# Substitutions in a nanobody designed against an Acinetobacter alpha/beta hydrolase

The target was an alpha/beta hydrolase from Acinetobacter, possibly just one domain of it: MIAHSIGSVIAYNYLIQHPELKIQALITLGSPLAFRVIQCHLQQPIQRPAALCGDWINFYSDADFLSAFPLNQKPFAFTPAIINKQITTDLAHPHLIEGYLRHPEFINNLLKLLKKSA

The starting binder was a 121-residue nanobody (VHH): QVQLVESGGGLVQAGGSLRLSCTASGYIGSILAMAWYRQAPGKERELVAAINEDGITIYADSVKGRFTISRDNTKNTVSLQMDSLKPEDTAVYYCNARLFDDEPLRLYSFWGQGTQVTVSS

The site on the target included a hydrophobic loop stretch (Phe65, Leu66, Phe69), the run from Phe35 to Ile38, and the helical residues Ile6 and His41. The nanobody met it with all three CDRs and part of its framework. Numbering is sequential along each chain rather than by an antibody scheme, and residues below are the binder's unless marked as the target's.

Every structure and binding outcome here was computed, and none was measured in an experiment.

## Variant 1: p.Asp54Ser

Asp54 in CDR2 lay against target Arg36 and formed a salt bridge with it. The bottom line on p.Asp54Ser was that predicted binding was unaffected. Serine found no stable contact, which suggests that the salt bridge contributed little overall. The starting design remained the running best.

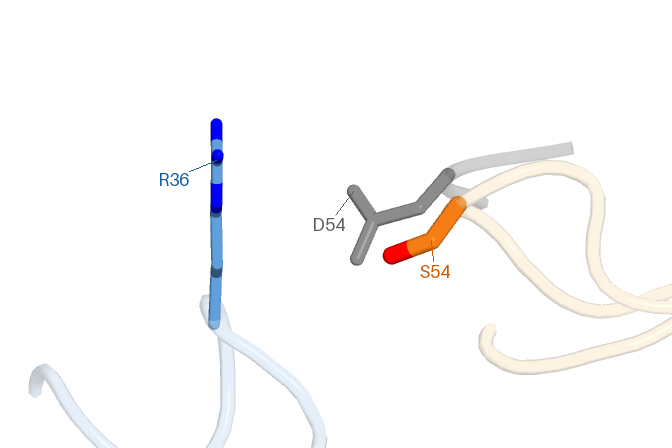
The p.Asp54Ser substitution beside target Arg36, with the old side chain gray, the new one orange and the target blue. Each close-up shows one of several predicted models, with close polar atoms joined by dashes; a bond that most other predictions lack is treated as absent in the text.

## Variant 2: p.Glu53Gln, p.Phe100Gly and p.Leu105Trp

Glu53 in CDR2 touched target Val37. In CDR3, Phe100 sat against target Ile6, Ile38 and His41, and Leu105 against target Ile6. With these substitutions, predicted binding suffered, and they were dropped. The nanobody could not be placed reliably, so its new contacts were unknown. Losing the well-packed phenyl ring was a plausible cause, but was not tested alone.

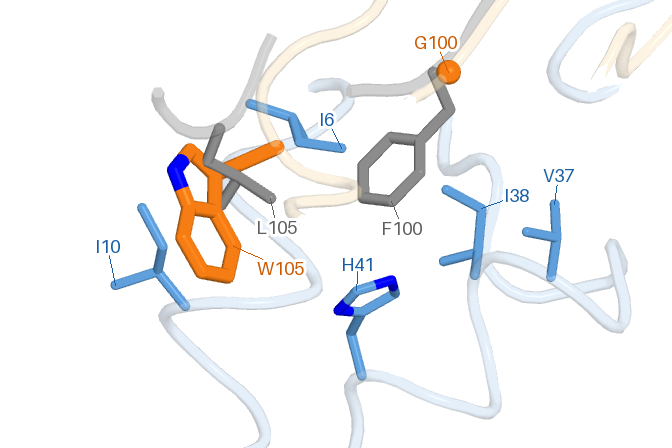
The p.Leu105Trp and p.Phe100Gly substitutions, overlaid on the earlier design's pose, with target Ile6, Ile10, Val37, Ile38 and His41.

## Variant 3: p.Arg98Gly

Arg98 in CDR3 rested on target Phe65 and Leu66. The p.Arg98Gly substitution was predicted to improve binding, and it entered the running best.

Glycine only grazed those residues, but framework Tyr37 gained a hydrogen bond to the backbone of target Ala63, and Leu107 reached target Pro32. Ile58 lost target Phe65, and Glu44 lost target Ala92. Removing a long, charged side chain from a hydrophobic patch probably let the surrounding surface settle more comfortably.

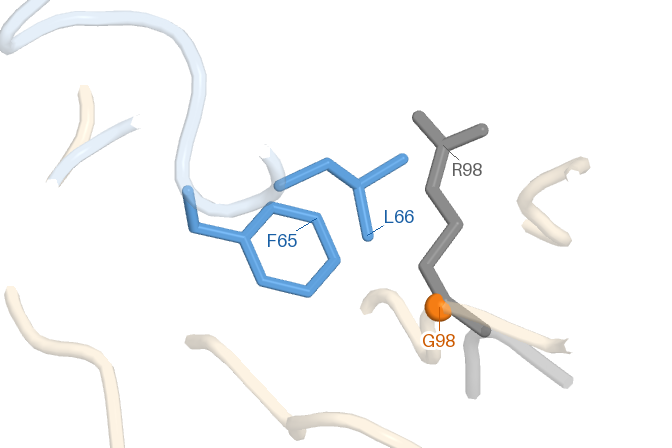
The p.Arg98Gly substitution with target Phe65 and Leu66.

## Variant 4: p.Asp54Tyr

Asp54 still formed its salt bridge with target Arg36. For p.Asp54Tyr, the computed call was weaker binding than the running best. Tyrosine lay against that arginine and hydrogen-bonded to its backbone. Since serine had given up the charge harmlessly, the ring's bulk was the likelier problem.

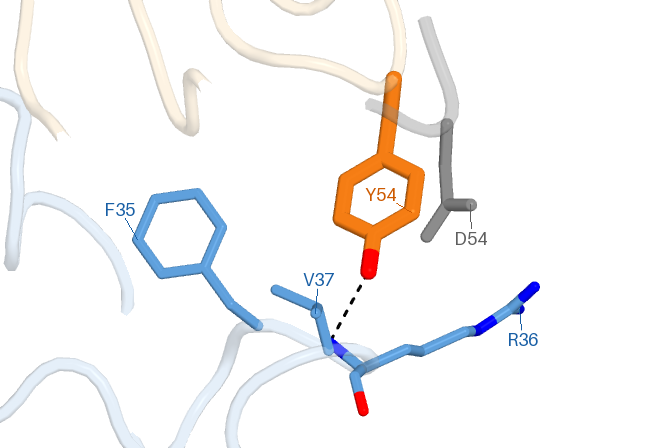
The p.Asp54Tyr substitution with target Phe35, Arg36 and Val37.

## Variant 5: p.Glu53Asp

In the running best, Glu53 hydrogen-bonded to the backbone of target Arg36 and Val37. The p.Glu53Asp substitution was worth a look because it did not move predicted binding, although the shorter acid lost those bonds and only brushed target Val37. Such bonds may do little more than replace bonds to water. Glu53 stayed.

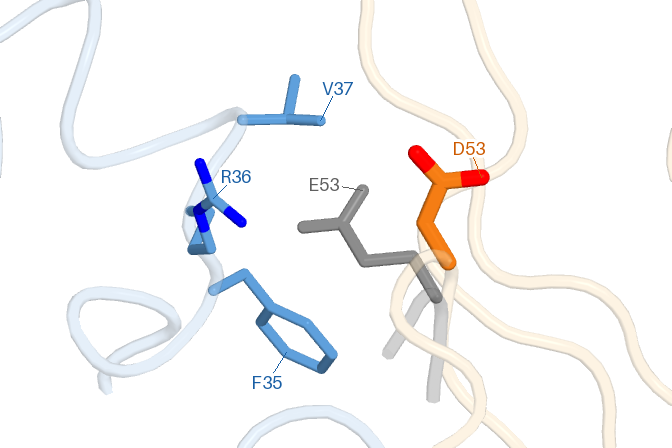
The p.Glu53Asp substitution with target Phe35, Arg36 and Val37.

## Variant 6: p.Asp54Gln

Here a longer, neutral amide replaced the aspartate paired with target Arg36. The bottom line on p.Asp54Gln was poorer predicted binding. Glutamine touched the arginine without a salt bridge, and Tyr37 lost its bond to target Ala63. Alongside the serine and tyrosine results, this pointed to a preference for short side chains.

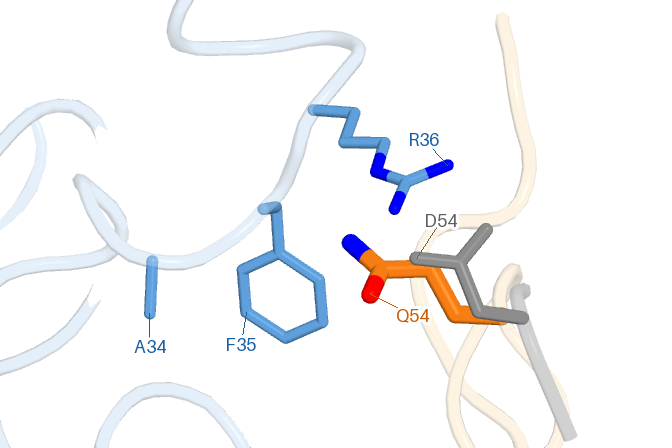
The p.Asp54Gln substitution with target Ala34, Phe35 and Arg36.

## Variant 7: p.Ala35Val

Ala35 in CDR1 put its methyl group against target Phe65. On the matter of p.Ala35Val, modelled binding suffered. Valine kept the contact, but Tyr37 no longer touched that ring. The branched side chain probably crowded a space that alanine already filled, so alanine stayed.

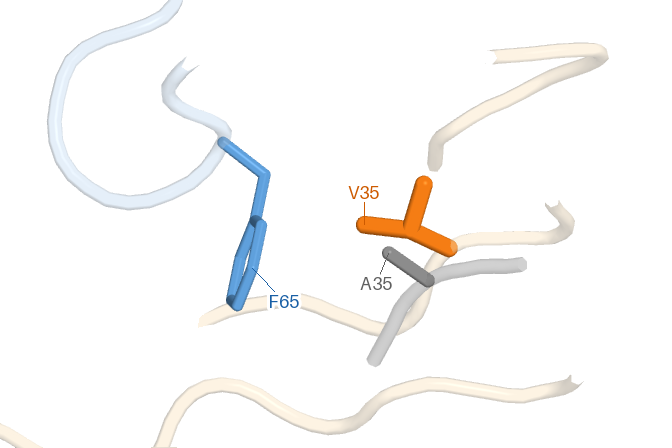
The p.Ala35Val substitution with target Phe65.

## Variant 8: p.Gly98Gln

Gly98 made only glancing contact with target Phe65 and Leu66. The p.Gly98Gln substitution was predicted to impair binding. Glutamine packed against both and Ile58 regained target Phe65, but Tyr37 lost its backbone bond and Leu107 left target Pro32 and Leu66. This largely reversed the changes seen on removing arginine, suggesting that even uncharged bulk got in the way.

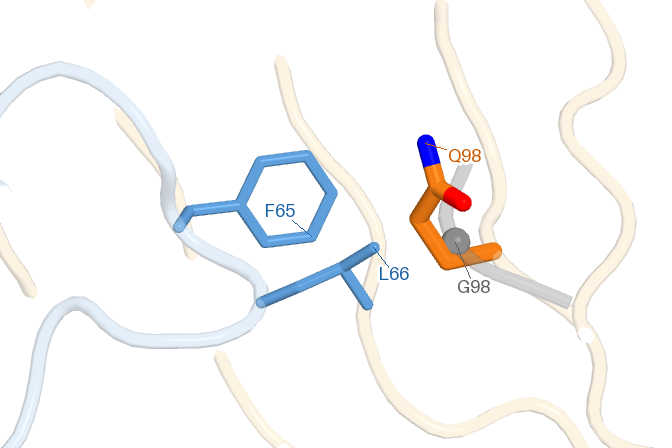
The p.Gly98Gln substitution with target Phe65 and Leu66.

## Variant 9: p.Glu53Asp, p.Ile58Val and p.Gly98Glu

Glu53 bonded to the backbone of target Arg36 and Val37, Ile58 in CDR2 touched target Phe69, and Gly98 skimmed target Phe65 and Leu66. The computed call for this set was weakened binding relative to the running best.

Asp53 hardly reached target Val37, Val58 met target Phe65, and Glu98 lay on target Leu66. Tyr37 again lost its backbone bond, and Leu107 lost target Pro32. The resemblance to the Gln98 variant made Glu98 the main suspect, though it was not isolated.

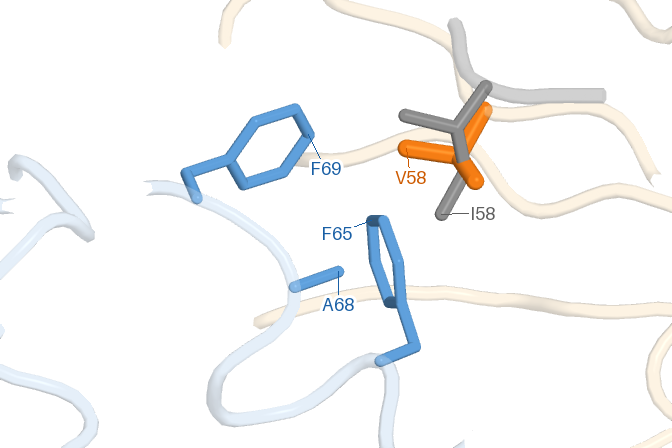
The p.Ile58Val substitution with target Phe65, Ala68 and Phe69.

## Variant 10: p.Glu53Asp, p.Ile56Arg and p.Ile58Leu

Within CDR2, Glu53 held the backbone of target Arg36 and Val37, while both isoleucines touched target Phe69. This combination was worth a look because it improved predicted binding, and all three substitutions were carried forward.

This time Asp53 kept the backbone bonds and nestled against target Phe35, Arg36 and Val37. Arg56 stayed on target Phe69 and bonded to the backbone of target Ala34, while Leu58 made only light contact. Asp54 lost its salt bridge. Arginine can pack with its stem and donate hydrogen bonds with its tip, which may have helped, but the credit belonged to the set.

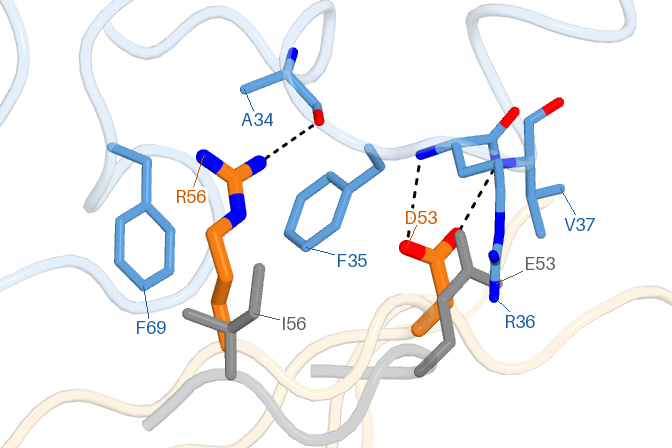
The p.Glu53Asp and p.Ile56Arg substitutions with target Ala34, Phe35, Arg36, Val37 and Phe69.

## Variant 11: p.Leu32Ile, p.Arg56Thr and p.Asn96Ile

Leu32 in CDR1 contacted target Phe35, Val37 and Ile38, Arg56 spanned target Ala34 and Phe69, and Asn96 in CDR3 touched target Phe65. The bottom line was no real change in predicted binding, and the set was not kept.

Ile32 lost target Ile38, Thr56 kept only target Phe69, and Ile96 stayed on target Phe65. New bonds from framework Tyr37 and Arg45 to the target backbone may have offset the losses.

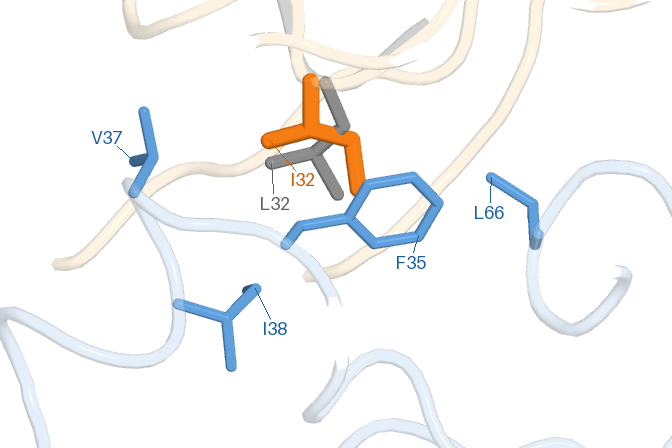
The p.Leu32Ile substitution with target Phe35, Val37, Ile38 and Leu66.

## Variant 12: p.Asn52Ala

Asn52 in CDR2 sat against target Phe35 and Phe69. With p.Asn52Ala, modelled binding improved, giving a new running best. Alanine touched the same rings, and no new contact appeared. A small methyl group probably suited this aromatic spot better than an amide, which is costly to withdraw from water.

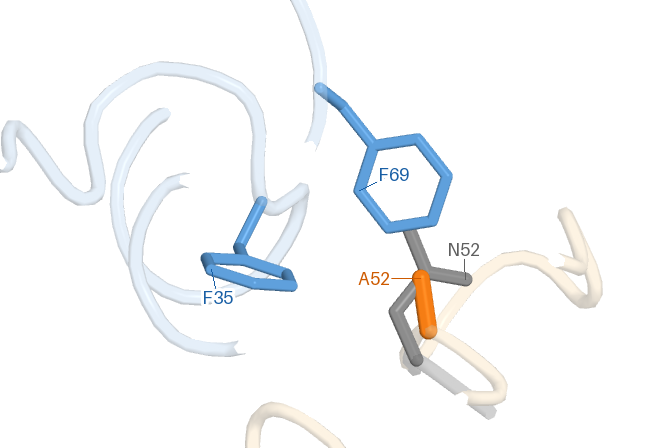
The p.Asn52Ala substitution with target Phe35 and Phe69.

## Variant 13: p.Leu32Val, p.Asn96Met and p.Gly98Leu

Leu32 covered target Phe35, Val37 and Ile38, Asn96 touched target Phe65, and Gly98 lay close to target Phe65 and Leu66. Together, the substitutions were predicted to impair binding.

Val32 lost target Ile38, Met96 had no lasting partner, and Leu98 met target Leu66. Ala35 lost target Phe65, and the Tyr37 backbone bond disappeared again. Even a hydrophobic residue at 98 may have obstructed the fit, though the other substitutions could share the blame.

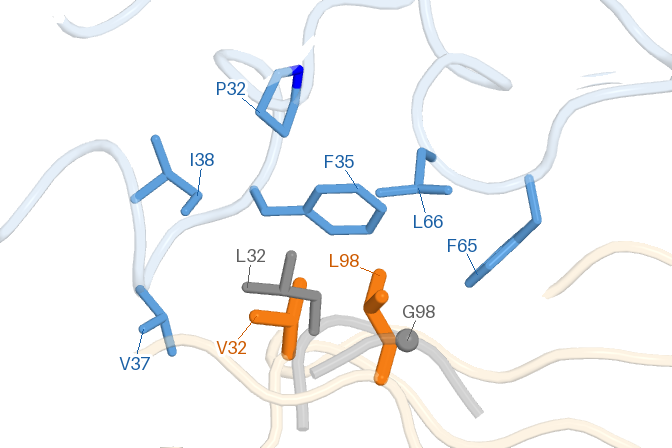
The p.Leu32Val and p.Gly98Leu substitutions with target Pro32, Phe35, Val37, Ile38, Phe65 and Leu66.

## Variant 14: p.Ala97Trp, p.Asp102Lys and p.Leu105Met

In CDR3, Ala97 grazed target Phe65, Asp102 hydrogen-bonded to target His41, and Leu105 touched target Ile6 and Ile10. The computed call was binding unchanged relative to the running best, which stood.

Trp97 still scarcely met the target, Lys102 touched target His41 without the bond, and Met105 lay on target Ile6 and Val9. These positions seemed permissive, although opposing effects could have cancelled.

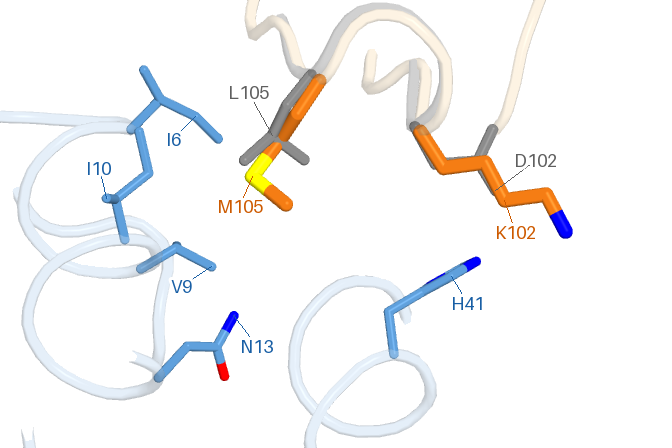
The p.Leu105Met and p.Asp102Lys substitutions with target Ile6, Val9, Ile10, Asn13 and His41.

## Variant 15: p.Ala52Val

Ala52 rested against target Phe35 and Phe69. The p.Ala52Val substitution was worth a look because it impaired predicted binding while keeping the same partners. The contacts did not explain this. With alanine ahead of both asparagine and valine, limited space was a reasonable inference.

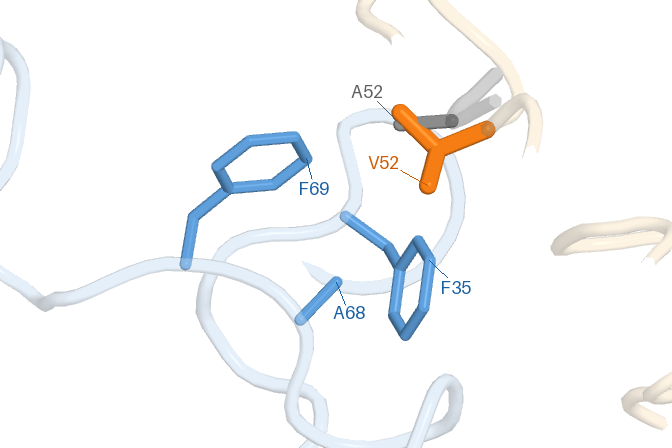
The p.Ala52Val substitution with target Phe35, Ala68 and Phe69.

## Variant 16: p.Ala33Gly, p.Asp54Ser and p.Leu99Met

Ala33 in CDR1 touched target Phe35 and Phe65, Asp54 now only brushed target Arg36, and Leu99 in CDR3 had no consistent partner. The bottom line was improved predicted binding, and all three substitutions joined the running best.

The new residues made only faint contacts, and the gains appeared in the framework. Tyr37 left target Phe65, packed against target Ala63 and bonded to the backbone of target Asp62, while Arg45 bonded to the backbone of target Leu91. A small reseating of the nanobody seemed likely, but could not be assigned to any one substitution.

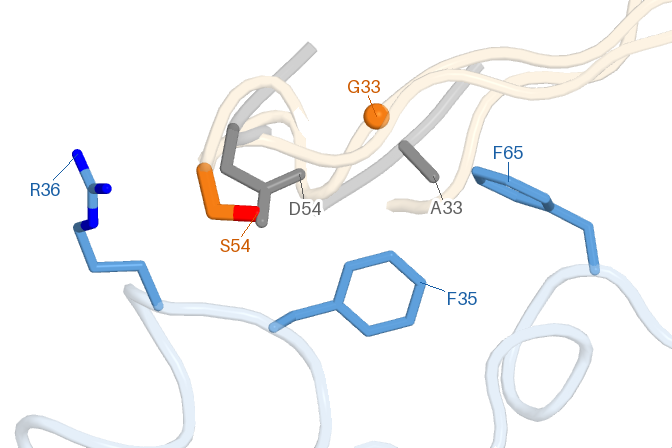
The p.Ala33Gly and p.Asp54Ser substitutions with target Phe35, Arg36 and Phe65.

## Variant 17: p.Ser54Asn

Ser54 lay just within reach of target Arg36. As for p.Ser54Asn, predicted binding was unaffected, and serine stayed. Asparagine only skimmed target Ala34 and Arg36, consistent with an edge position that accepts short polar residues.

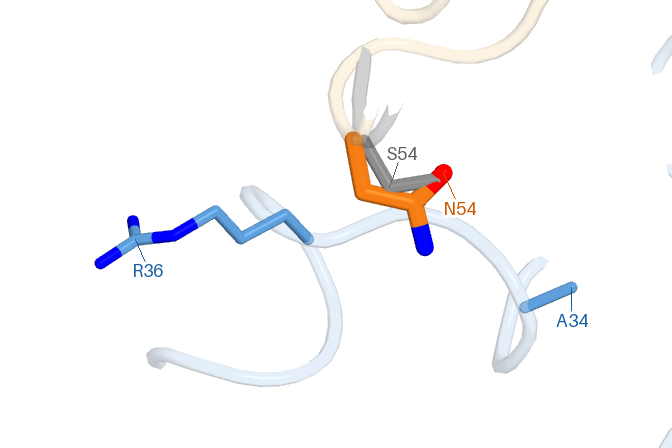
The p.Ser54Asn substitution with target Ala34 and Arg36.

## Variant 18: p.Tyr108Lys

Tyr108 in CDR3 made marginal contact with target Leu66. The p.Tyr108Lys substitution made no appreciable difference to modelled binding and was not kept. Lysine was equally peripheral. Asp102 lost its hydrogen bond to target His41, again suggesting that this bond mattered little.

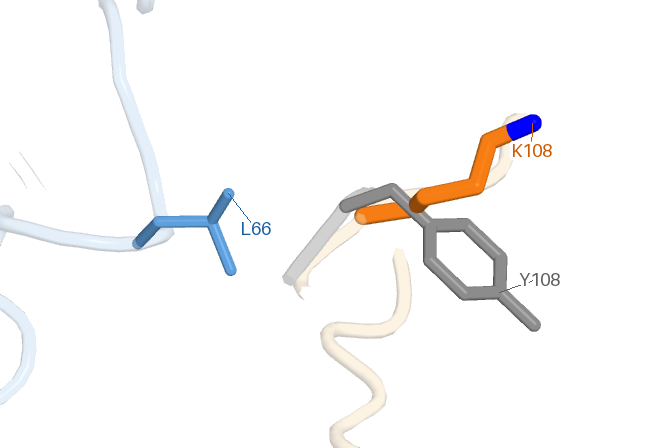
The p.Tyr108Lys substitution with target Leu66.

## Variant 19: p.Ser30Pro, p.Arg56Ser and p.Gly98Glu

Ser30 in CDR1 touched target Val37, and Gly98 grazed target Phe65 and Leu66. Arg56 by now lay along target Phe69 and Gln73, bonding to target Asn72 and the backbone of target Pro70. The computed call was far weaker binding than the running best.

Pro30 kept its contact, but Ser56 retained only target Phe69. Glu98 pressed against target Phe65 and Leu66, and Tyr37 lost its hold on target Asp62 and Ala63. A charge on the hydrophobic patch and the loss of arginine's bonds may both have contributed.

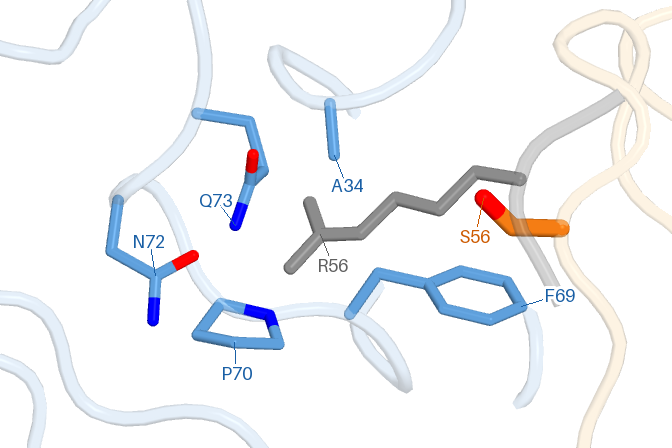
The p.Arg56Ser substitution with target Ala34, Phe69, Pro70, Asn72 and Gln73.

## The overall best design

Variant 16 was the best, with far better predicted binding than the start and a confidently modelled interface. It carried p.Ala33Gly, p.Asn52Ala, p.Glu53Asp, p.Asp54Ser, p.Ile56Arg, p.Ile58Leu, p.Arg98Gly and p.Leu99Met.

Its sequence was: QVQLVESGGGLVQAGGSLRLSCTASGYIGSILGMAWYRQAPGKERELVAAIADSGRTLYADSVKGRFTISRDNTKNTVSLQMDSLKPEDTAVYYCNAGMFDDEPLRLYSFWGQGTQVTVSS

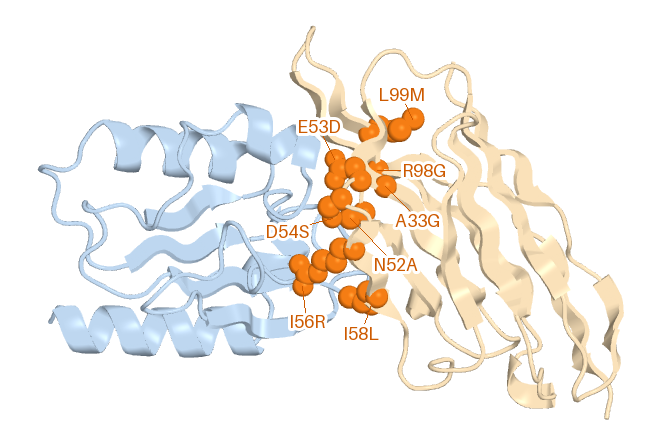
The whole final complex, with the target pale blue, the binder pale orange and side chains that differ from the start as orange spheres.

## What this target wants from a binder

Above all, the predictions favored small residues facing the target's aromatic rings: Gly98 by target Phe65 and Leu66, Ala35 on target Phe65, and Ala52 against target Phe35 and Phe69. Single substitutions supported each choice. Leaving room at 98 went together with hydrogen bonding from framework Tyr37 to the target backbone.

Larger hydrophobic residues supplied the surrounding contacts, although their individual contributions were not isolated. Leu32 covered target Phe35, Val37 and Ile38, Phe100 reached target Ile6 and His41, and Leu107 met target Pro32 and Leu66. In CDR2, the predictions favored Asp53, Arg56 and Leu58 as a set, combining backbone hydrogen bonds with packing around target Phe35 and Phe69. Position 54 suited a short polar residue and did not need a salt bridge.

The predictions argued against adding a long side chain at 98, valine at 35 or 52, and glutamine or tyrosine at 54. Less certainly, they argued against stripping the ring from Phe100.